The surface this binder covers is a mostly helical patch on a phosphopantetheine-binding protein from Eubacteriales, with greasy side chains set among polar and charged ones. The binder is a 79-residue miniprotein that meets it with three helices and a loop.

The target sequence, which may be one domain of the full protein: MSETEKRVKDIWSEVFHTSDIALTDNFFEIGGDSIKGMQIITKLNQQLSFIEVTDFFEYQTIADIAAKIDQDYSWRE

The starting binder: SPPLTKIEILYRFAEAMDDLPEEEQERIDRVLRRNGLGPEALAEPDFLRRVEEAMEREAFPIDPAIRELFRRWREAEAQ

Backbone model:
Amino acid sequence: MSETEKRVKDIWSEVFHTSDIALTDNFFEIGGDSIKGMQIITKLNQQLSFIEVTDFFEYQTIADIAAKIDQDYSWRE
Amino acid sequence: SPPLTKIEILYRFAEAMDDLPEEEQERIDRVLRRNGLGPEALAEPDFLRRVEEAMEREAFPIDPAIRELFRRWREAEAQ
């Protein structure tokens, strides 16, 4: 599990109130709702990297979001 | 201070939701779902305006701090 995946998982775990979340679990399938979605997006923007609301619905798992973030940082160096 | 951006307003709204009891969050989620504002609607640029409209339609009590965030959102949309 990459460092970025650990940080994203921590955010999801905080919002869902459980650490029992796989990196490949889909937000919509594990009980995500509009409130949890808002909370995750804002925490990601605050703590890691700018994620647009539309990007969130393209990258729906911890692994996908983390890969997007890592790709963006890698290209900026 | 400068006007709030839409993402800043969403951040403050999410904080306000975190401060509510879980049962109140669940009640709000049910209002949103009944009005077609499930998680897929988050991608819509008018999401928070539609949230305000849904809560008003159902006469759901709105905390004054949240009402101010809805007002700020309408101002941001009017740009």

Every structure here is modelled, and every effect on binding is a computed judgment of the interface, not a measurement. Mutations are always in the binder, and each variant is built on, and compared with, the best design so far.

Is there any binding penalty from changing leucine 42 to lysine? Yes, a large one is predicted. Leu42 sits in the binder's loop and rests against the target's Ser34, Gly37, Met38 and Phe57. With lysine there, no reliable complex emerges, probably because this largely nonpolar spot gives a charge little to pair with. The leucine stays.

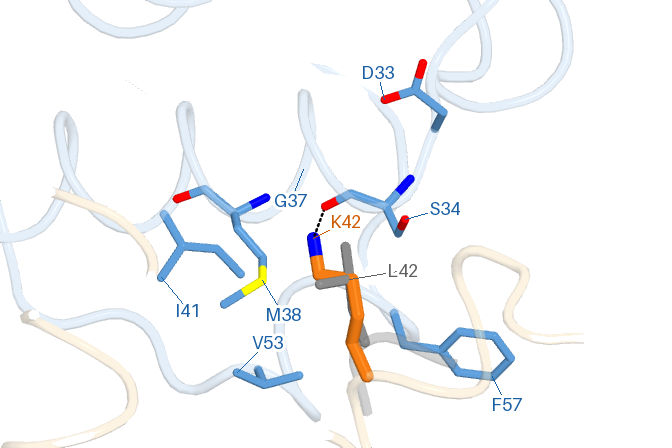
Leucine 42 to lysine near the target's Ser34, Gly37, Met38 and Phe57, with the old side chain gray, the new one orange and target residues blue. The close-ups each come from a single predicted structure, whose polar contacts are dashed; the text counts only contacts that most of the models share.

Does binding get worse or better with isoleucine 7 to arginine? Better, the prediction says. In the first helix, Ile7 only grazes the target's Ile41, whereas arginine lies against the target's Phe50 and forms a salt bridge with its Glu52. A long side chain with a charged tip seems to suit this mix of aromatic and acidic neighbors. Along the same helix, Tyr11 trades packing on the target's Gln46 for Asn45, Ala14 gains the target's Thr42, and Glu15 hydrogen-bonds to Gln46. Arg7 is carried forward.

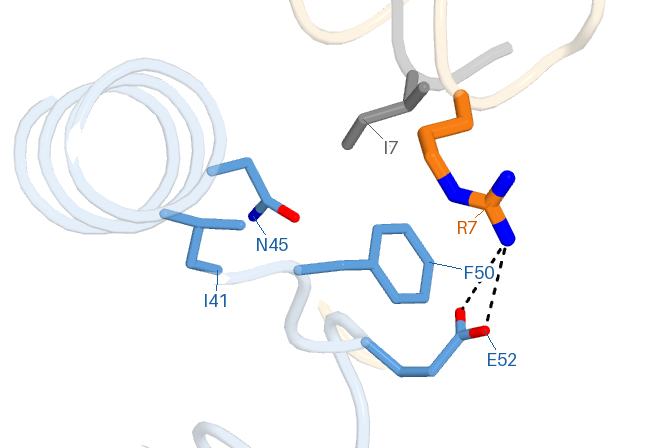
Isoleucine 7 to arginine, with the target's Ile41, Asn45, Phe50 and Glu52.

Suppose someone swapped tyrosine 11 to aspartate, alanine 14 to isoleucine and glycine 38 to tyrosine. Would that be an upgrade? No, it is a steep predicted downgrade, with no convincing docked structure. Tyr11 had covered the target's Thr42 and Asn45, Ala14 had fitted against its Met38, Gln39 and Thr42, and the binder's Gly38, in the loop, had lightly touched the target's Ser34. Losing a ring or crowding a small site could each hurt, but the effects can't be separated. None of these mutations is kept.

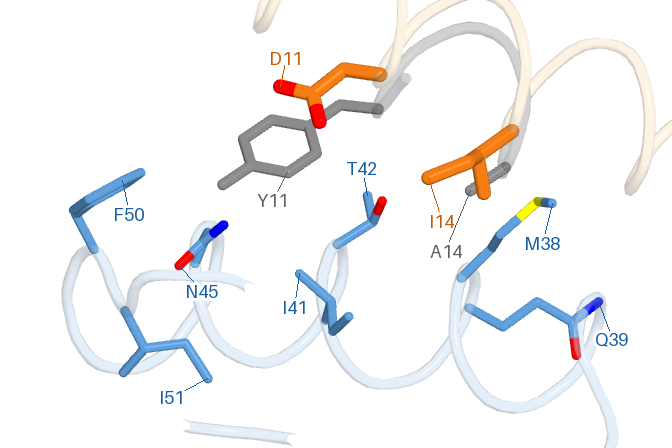
Alanine 14 to isoleucine and tyrosine 11 to aspartate, with the target's Met38, Gln39, Thr42 and Asn45.

Is there a cost to changing glutamate 22 to asparagine? None is predicted, and no bonus either. Glu22, in the second helix, hardly meets the target's His17, while asparagine packs against it and makes a hydrogen bond. Meanwhile the binder's Asp18 loses its hydrogen bond to the target's Gln39, so the gain and loss may cancel. The best design so far is unchanged.

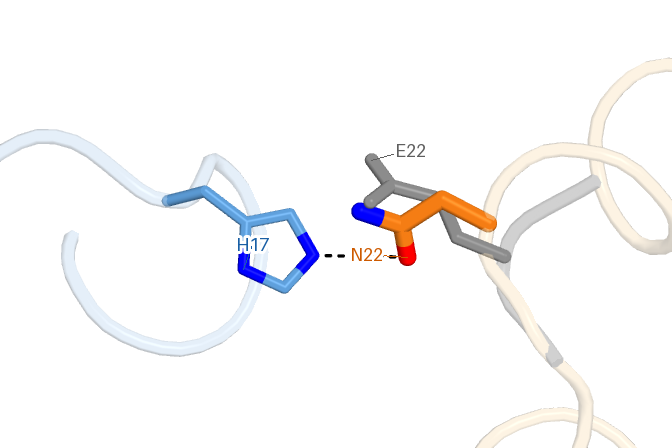
Glutamate 22 to asparagine, beside the target's His17.

Which way does binding move with glutamate 22 to lysine, glutamate 40 to alanine and phenylalanine 47 to valine? Most likely far downward, as the model cannot place the binder with confidence. Both glutamates were peripheral, Glu22 by the target's His17 and the loop's Glu40 by the target's Phe28 and Phe57. Phe47, in the third helix, had pressed against the target's Ser34 and Met38. Shrinking that ring is a plausible cause, though untested alone, and the variant is dropped.

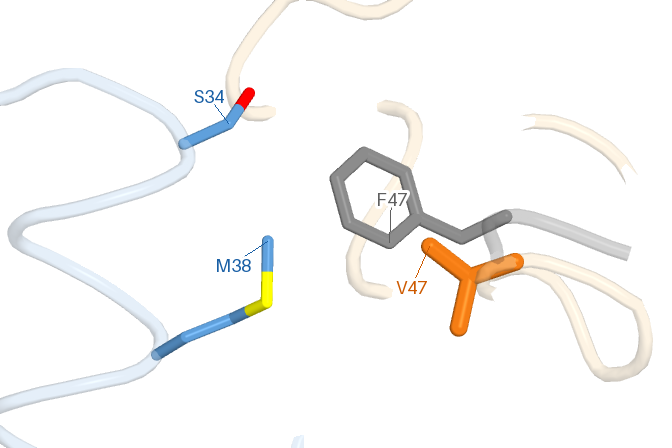
Phenylalanine 47 to valine, with the target's Ser34 and Met38.

Would it be an upgrade to swap phenylalanine 13 to leucine, methionine 17 to tryptophan and leucine 42 to glutamine? No, the computed result is a severe downgrade, without a trustworthy binding position. In the first helix, Phe13 had leaned on the target's Met38 and Met17 on its Ile35. A polar glutamine in place of Leu42 echoes the lysine result, but the smaller residue at 13 or the bulkier one at 17 could matter too. All three original residues remain.

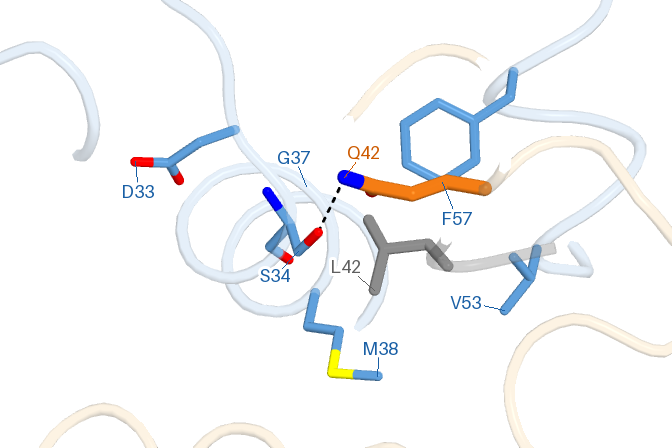
Leucine 42 to glutamine, near the target's Ser34, Gly37, Met38 and Phe57.

Any penalty from aspartate 29 to asparagine, proline 39 to serine and phenylalanine 47 to serine? Yes, a heavy one is expected, and the modelled complex becomes unreliable. Asp29, in the second helix, had sat against the target's like-charged Asp33, and the loop's Pro39 against the target's Phe28 and Asp33. The serines remove nonpolar surface from the loop and from beside the target's Met38, which could mask any benefit of neutralizing Asp29. This set is discarded.

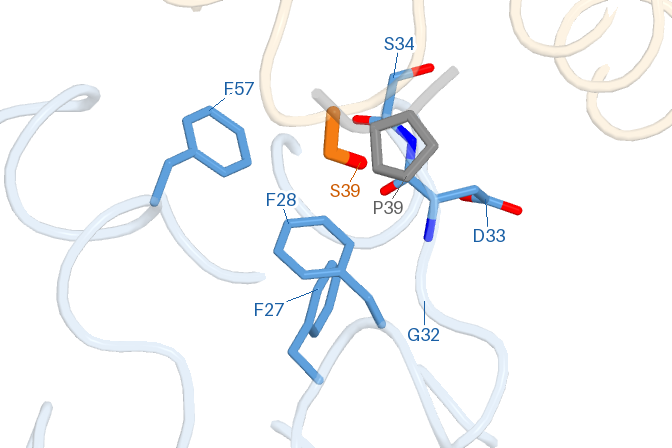
Proline 39 to serine, with the target's Phe27, Phe28, Asp33 and Ser34.

Does alanine 14 to serine make binding worse or better? Most likely neither. Serine keeps alanine's contact with the target's Thr42 but gives up those with Met38 and Gln39, and the binder's Phe47 also slips off Met38. Those losses don't explain the even outcome, though serine may simply be small enough to be tolerated. Ala14 stays.

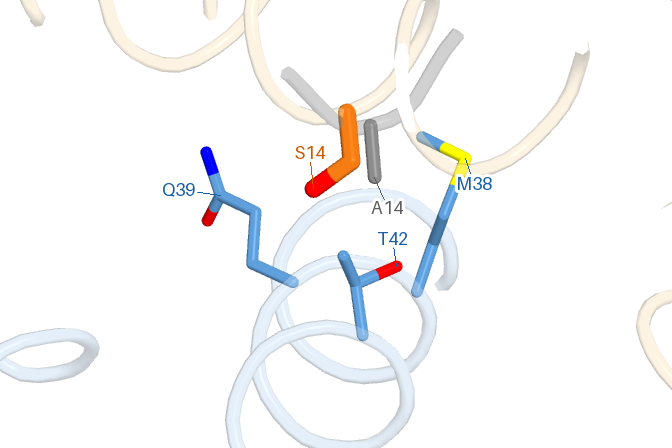
Alanine 14 to serine, facing the target's Met38, Gln39 and Thr42.

Suppose the swaps were glutamate 22 to isoleucine, isoleucine 28 to glutamine and phenylalanine 47 to tyrosine. Is that a step up? No, it is predicted to be a long step down, with no dependable fit to the target. Glu22 had only skimmed the target's His17, but Ile28, also in the second helix, had packed against the target's Ile35. Glutamine there and a hydroxyl on the ring at 47 both bring polarity to greasy contacts. Either might be responsible, and nothing is carried forward.

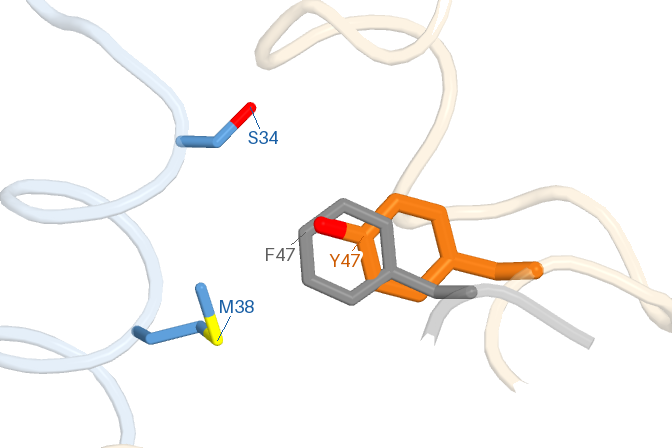
Phenylalanine 47 to tyrosine, with the target's Ser34 and Met38.

Does leucine 32 to alanine carry a binding penalty? Yes, according to the prediction. This second-helix leucine only brushes the target's Ser34 and Ile35, and alanine still brushes Ile35, but the neighbors rearrange. The binder's Ile28 leaves Ile35, its Phe13 moves from the target's Met38 to Ile35, and its Tyr11 leaves the target's Asn45. New contacts, from the binder's Asp29 to the target's Lys36 and from Leu42 to the target's Val53, apparently don't compensate. Leu32 may brace the surrounding side chains, and it is retained.

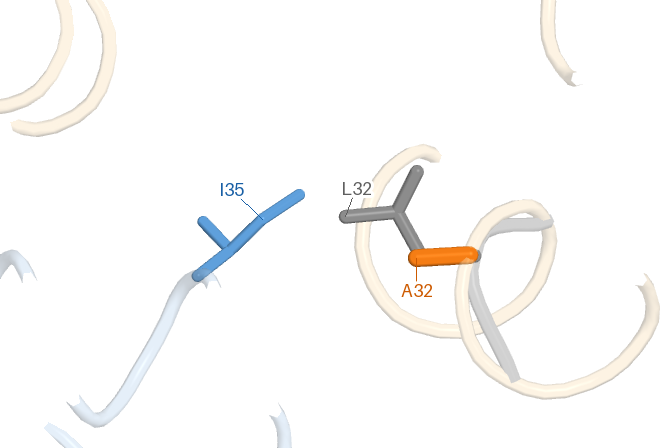
Leucine 32 to alanine by the target's Ile35, with the old binder laid onto the new pose.

Is binding worse or better with arginine 7 to tyrosine, aspartate 29 to asparagine and phenylalanine 47 to asparagine? Much worse, most likely, and the model finds no arrangement it trusts. Tyrosine cannot reproduce Arg7's salt bridge with the target's Glu52, and asparagine at 47 replaces the ring that met the target's Ser34 and Met38. Any effect of removing the charge beside the target's Asp33 is again tangled up with other changes. The variant is set aside.

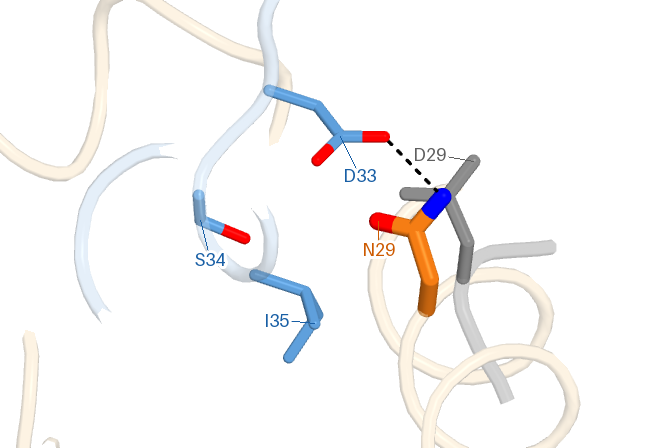
Aspartate 29 to asparagine, near the target's Asp33, Ser34 and Ile35.

What if someone swapped leucine 42 to proline: would binding get an upgrade? No, a predicted downgrade, though milder than with lysine. Proline still meets the target's Ser34, Met38 and Phe57 but loses Gly37. Elsewhere, the binder's Ala14 and Phe47 come away from the target's Thr42 and Ser34, respectively, while its Tyr11 and Glu40 pick up the target's Ile41 and Phe28. Proline is nonpolar, but probably too short or rigid to fill the space as leucine does. Leu42 stays.

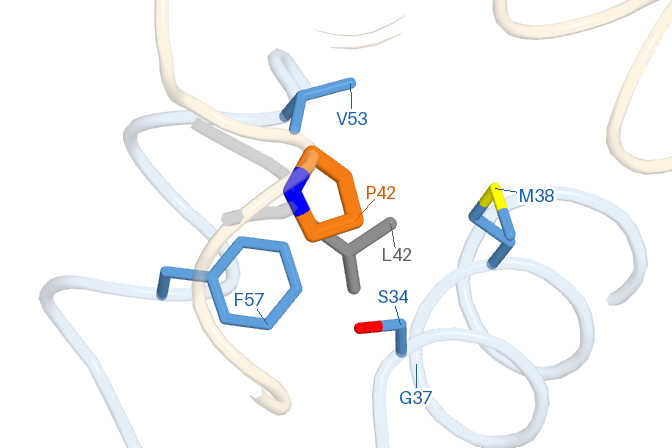
Leucine 42 to proline, with the target's Ser34, Gly37, Met38 and Phe57.

Any binding penalty from aspartate 29 to alanine? None is predicted; it's a bonus. Alanine keeps the contact with the target's Asp33 without holding one negative charge against another, and the binder's Pro39 now also reaches the target's Phe27. Relief from repulsion is the likely reason, and alanine suits a helix well. Asparagine removes that charge too, but it appeared only alongside other mutations, including the loss of Phe47. Ala29 joins Arg7 in the best design so far.

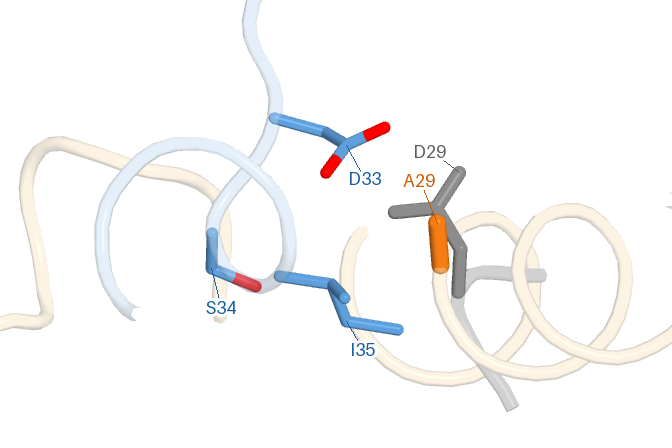
Aspartate 29 to alanine, with the target's Asp33, Ser34 and Ile35.

How does binding fare with leucine 10 to methionine, tyrosine 11 to phenylalanine and glutamate 22 to asparagine? Better, most likely. In the first helix, Leu10 had been making only light contact with the target's Met38 and Thr42, and the longer, flexible methionine settles against Met38. Phe11 covers the target's Thr42 and Asn45 as tyrosine did. Asn22 turns a packing contact with the target's His17 into a hydrogen bond, and the binder's Arg7 gains one to Asn45. Asn22 alone made no difference earlier, which hints at the first-helix changes, but no single mutation can take the credit. All three are kept.

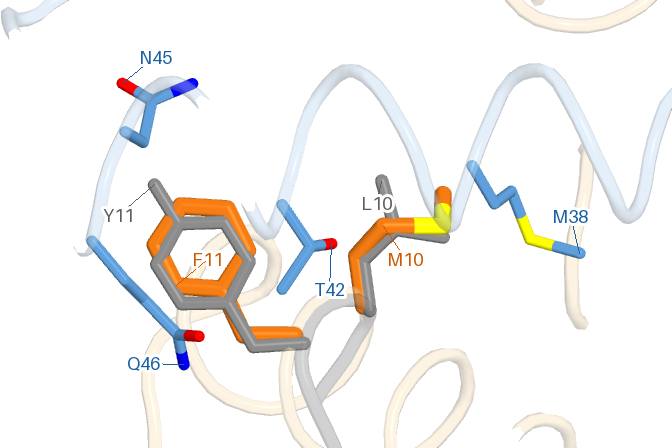
Tyrosine 11 to phenylalanine and leucine 10 to methionine, with the target's Met38, Thr42 and Asn45.

Suppose someone changed arginine 7 to leucine, arginine 33 to asparagine and proline 39 to threonine. Would that improve things? No, the model calls it a downgrade. Leu7 still touches the target's Phe50 but cannot hydrogen-bond to its Asn45. In the second helix, Asn33 loses arginine's faint contact with the target's Gly32 and Asp33. Thr39 keeps the target's Phe27 and Phe28, adds Phe57, and hydrogen-bonds to the backbone of Asp33 and Ser34. Losing the arginines or proline's stiffness may outweigh those gains, and the variant is not kept.

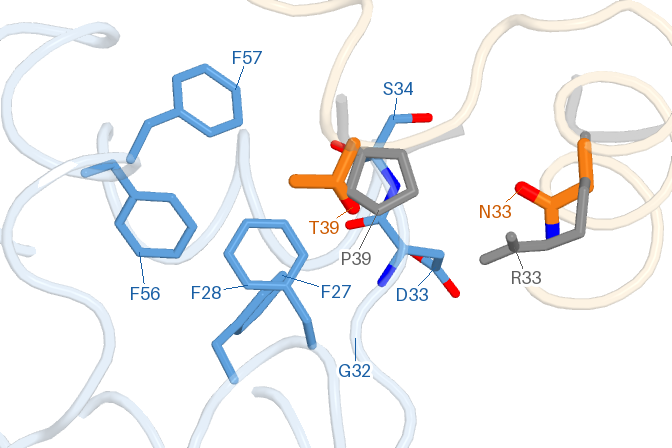
Proline 39 to threonine and arginine 33 to asparagine, with the target's Phe27, Phe28, Asp33, Ser34 and Phe57.

Is there a penalty for leucine 42 to lysine on the present design? Yes, the predicted penalty is again large. Leucine still nestles against the target's Ser34, Gly37, Met38 and Phe57, and lysine again leaves no credible complex. The gains elsewhere apparently cannot offset a charge here, so Leu42 remains.

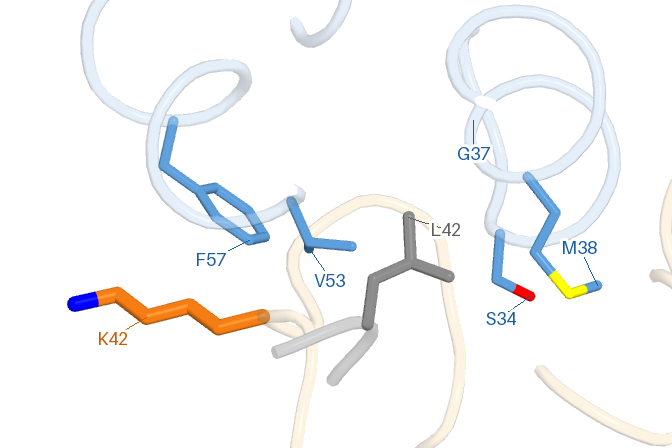
Leucine 42 to lysine near the target's Ser34, Gly37, Met38 and Phe57, with the variant laid onto the earlier design's pose.

The best design overall carries Arg7, Met10, Phe11, Asn22 and Ala29. It is predicted to bind far better than the starting design, and its interface is modelled with confidence.

Its sequence: SPPLTKREIMFRFAEAMDDLPNEEQERIARVLRRNGLGPEALAEPDFLRRVEEAMEREAFPIDPAIRELFRRWREAEAQ

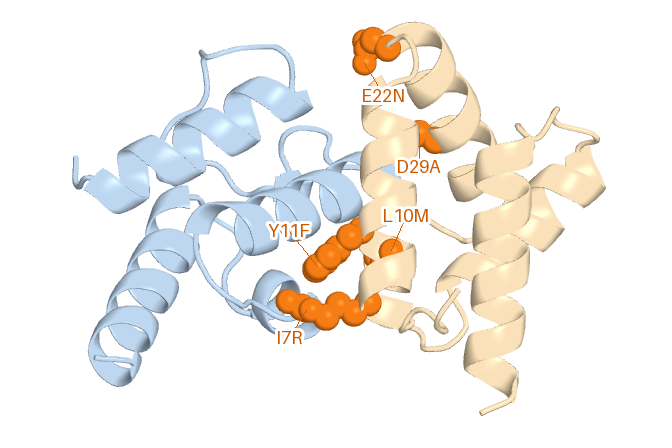
The whole final complex, with the target pale blue, the binder pale orange and the side chains that differ from the start as orange spheres.

For this target, the predictions favor a nonpolar center. The binder's Met10, Phe13, Ala14, Leu42 and Phe47 surround the target's Met38, while its Met17, Ile28 and Leu32 cover the target's Ile35. The evidence is clearest for leucine at binder positions 42 and 32. Small residues work at 14, and an aromatic ring at 11. In the loop, the binder's Pro39 meets the target's Phe27 and Phe28, and the backbone of its Leu37 hydrogen-bonds to the target's Ser34.

Around the edge, the predictions favor arginine at binder position 7, by the target's Phe50 and Asn45, and a small neutral residue at 29, opposite the target's Asp33. The binder's Glu15, Asp18, Asn22 and Gln25 supply polar partners for the target's Gln46, Lys43, His17 and Gln39, respectively. The predictions disfavor a positive charge or proline at 42, trimming 32 to alanine, and an acid at 29. Replacing Phe47 also looks risky: every variant that did so is predicted to bind far worse, although each carried other mutations too.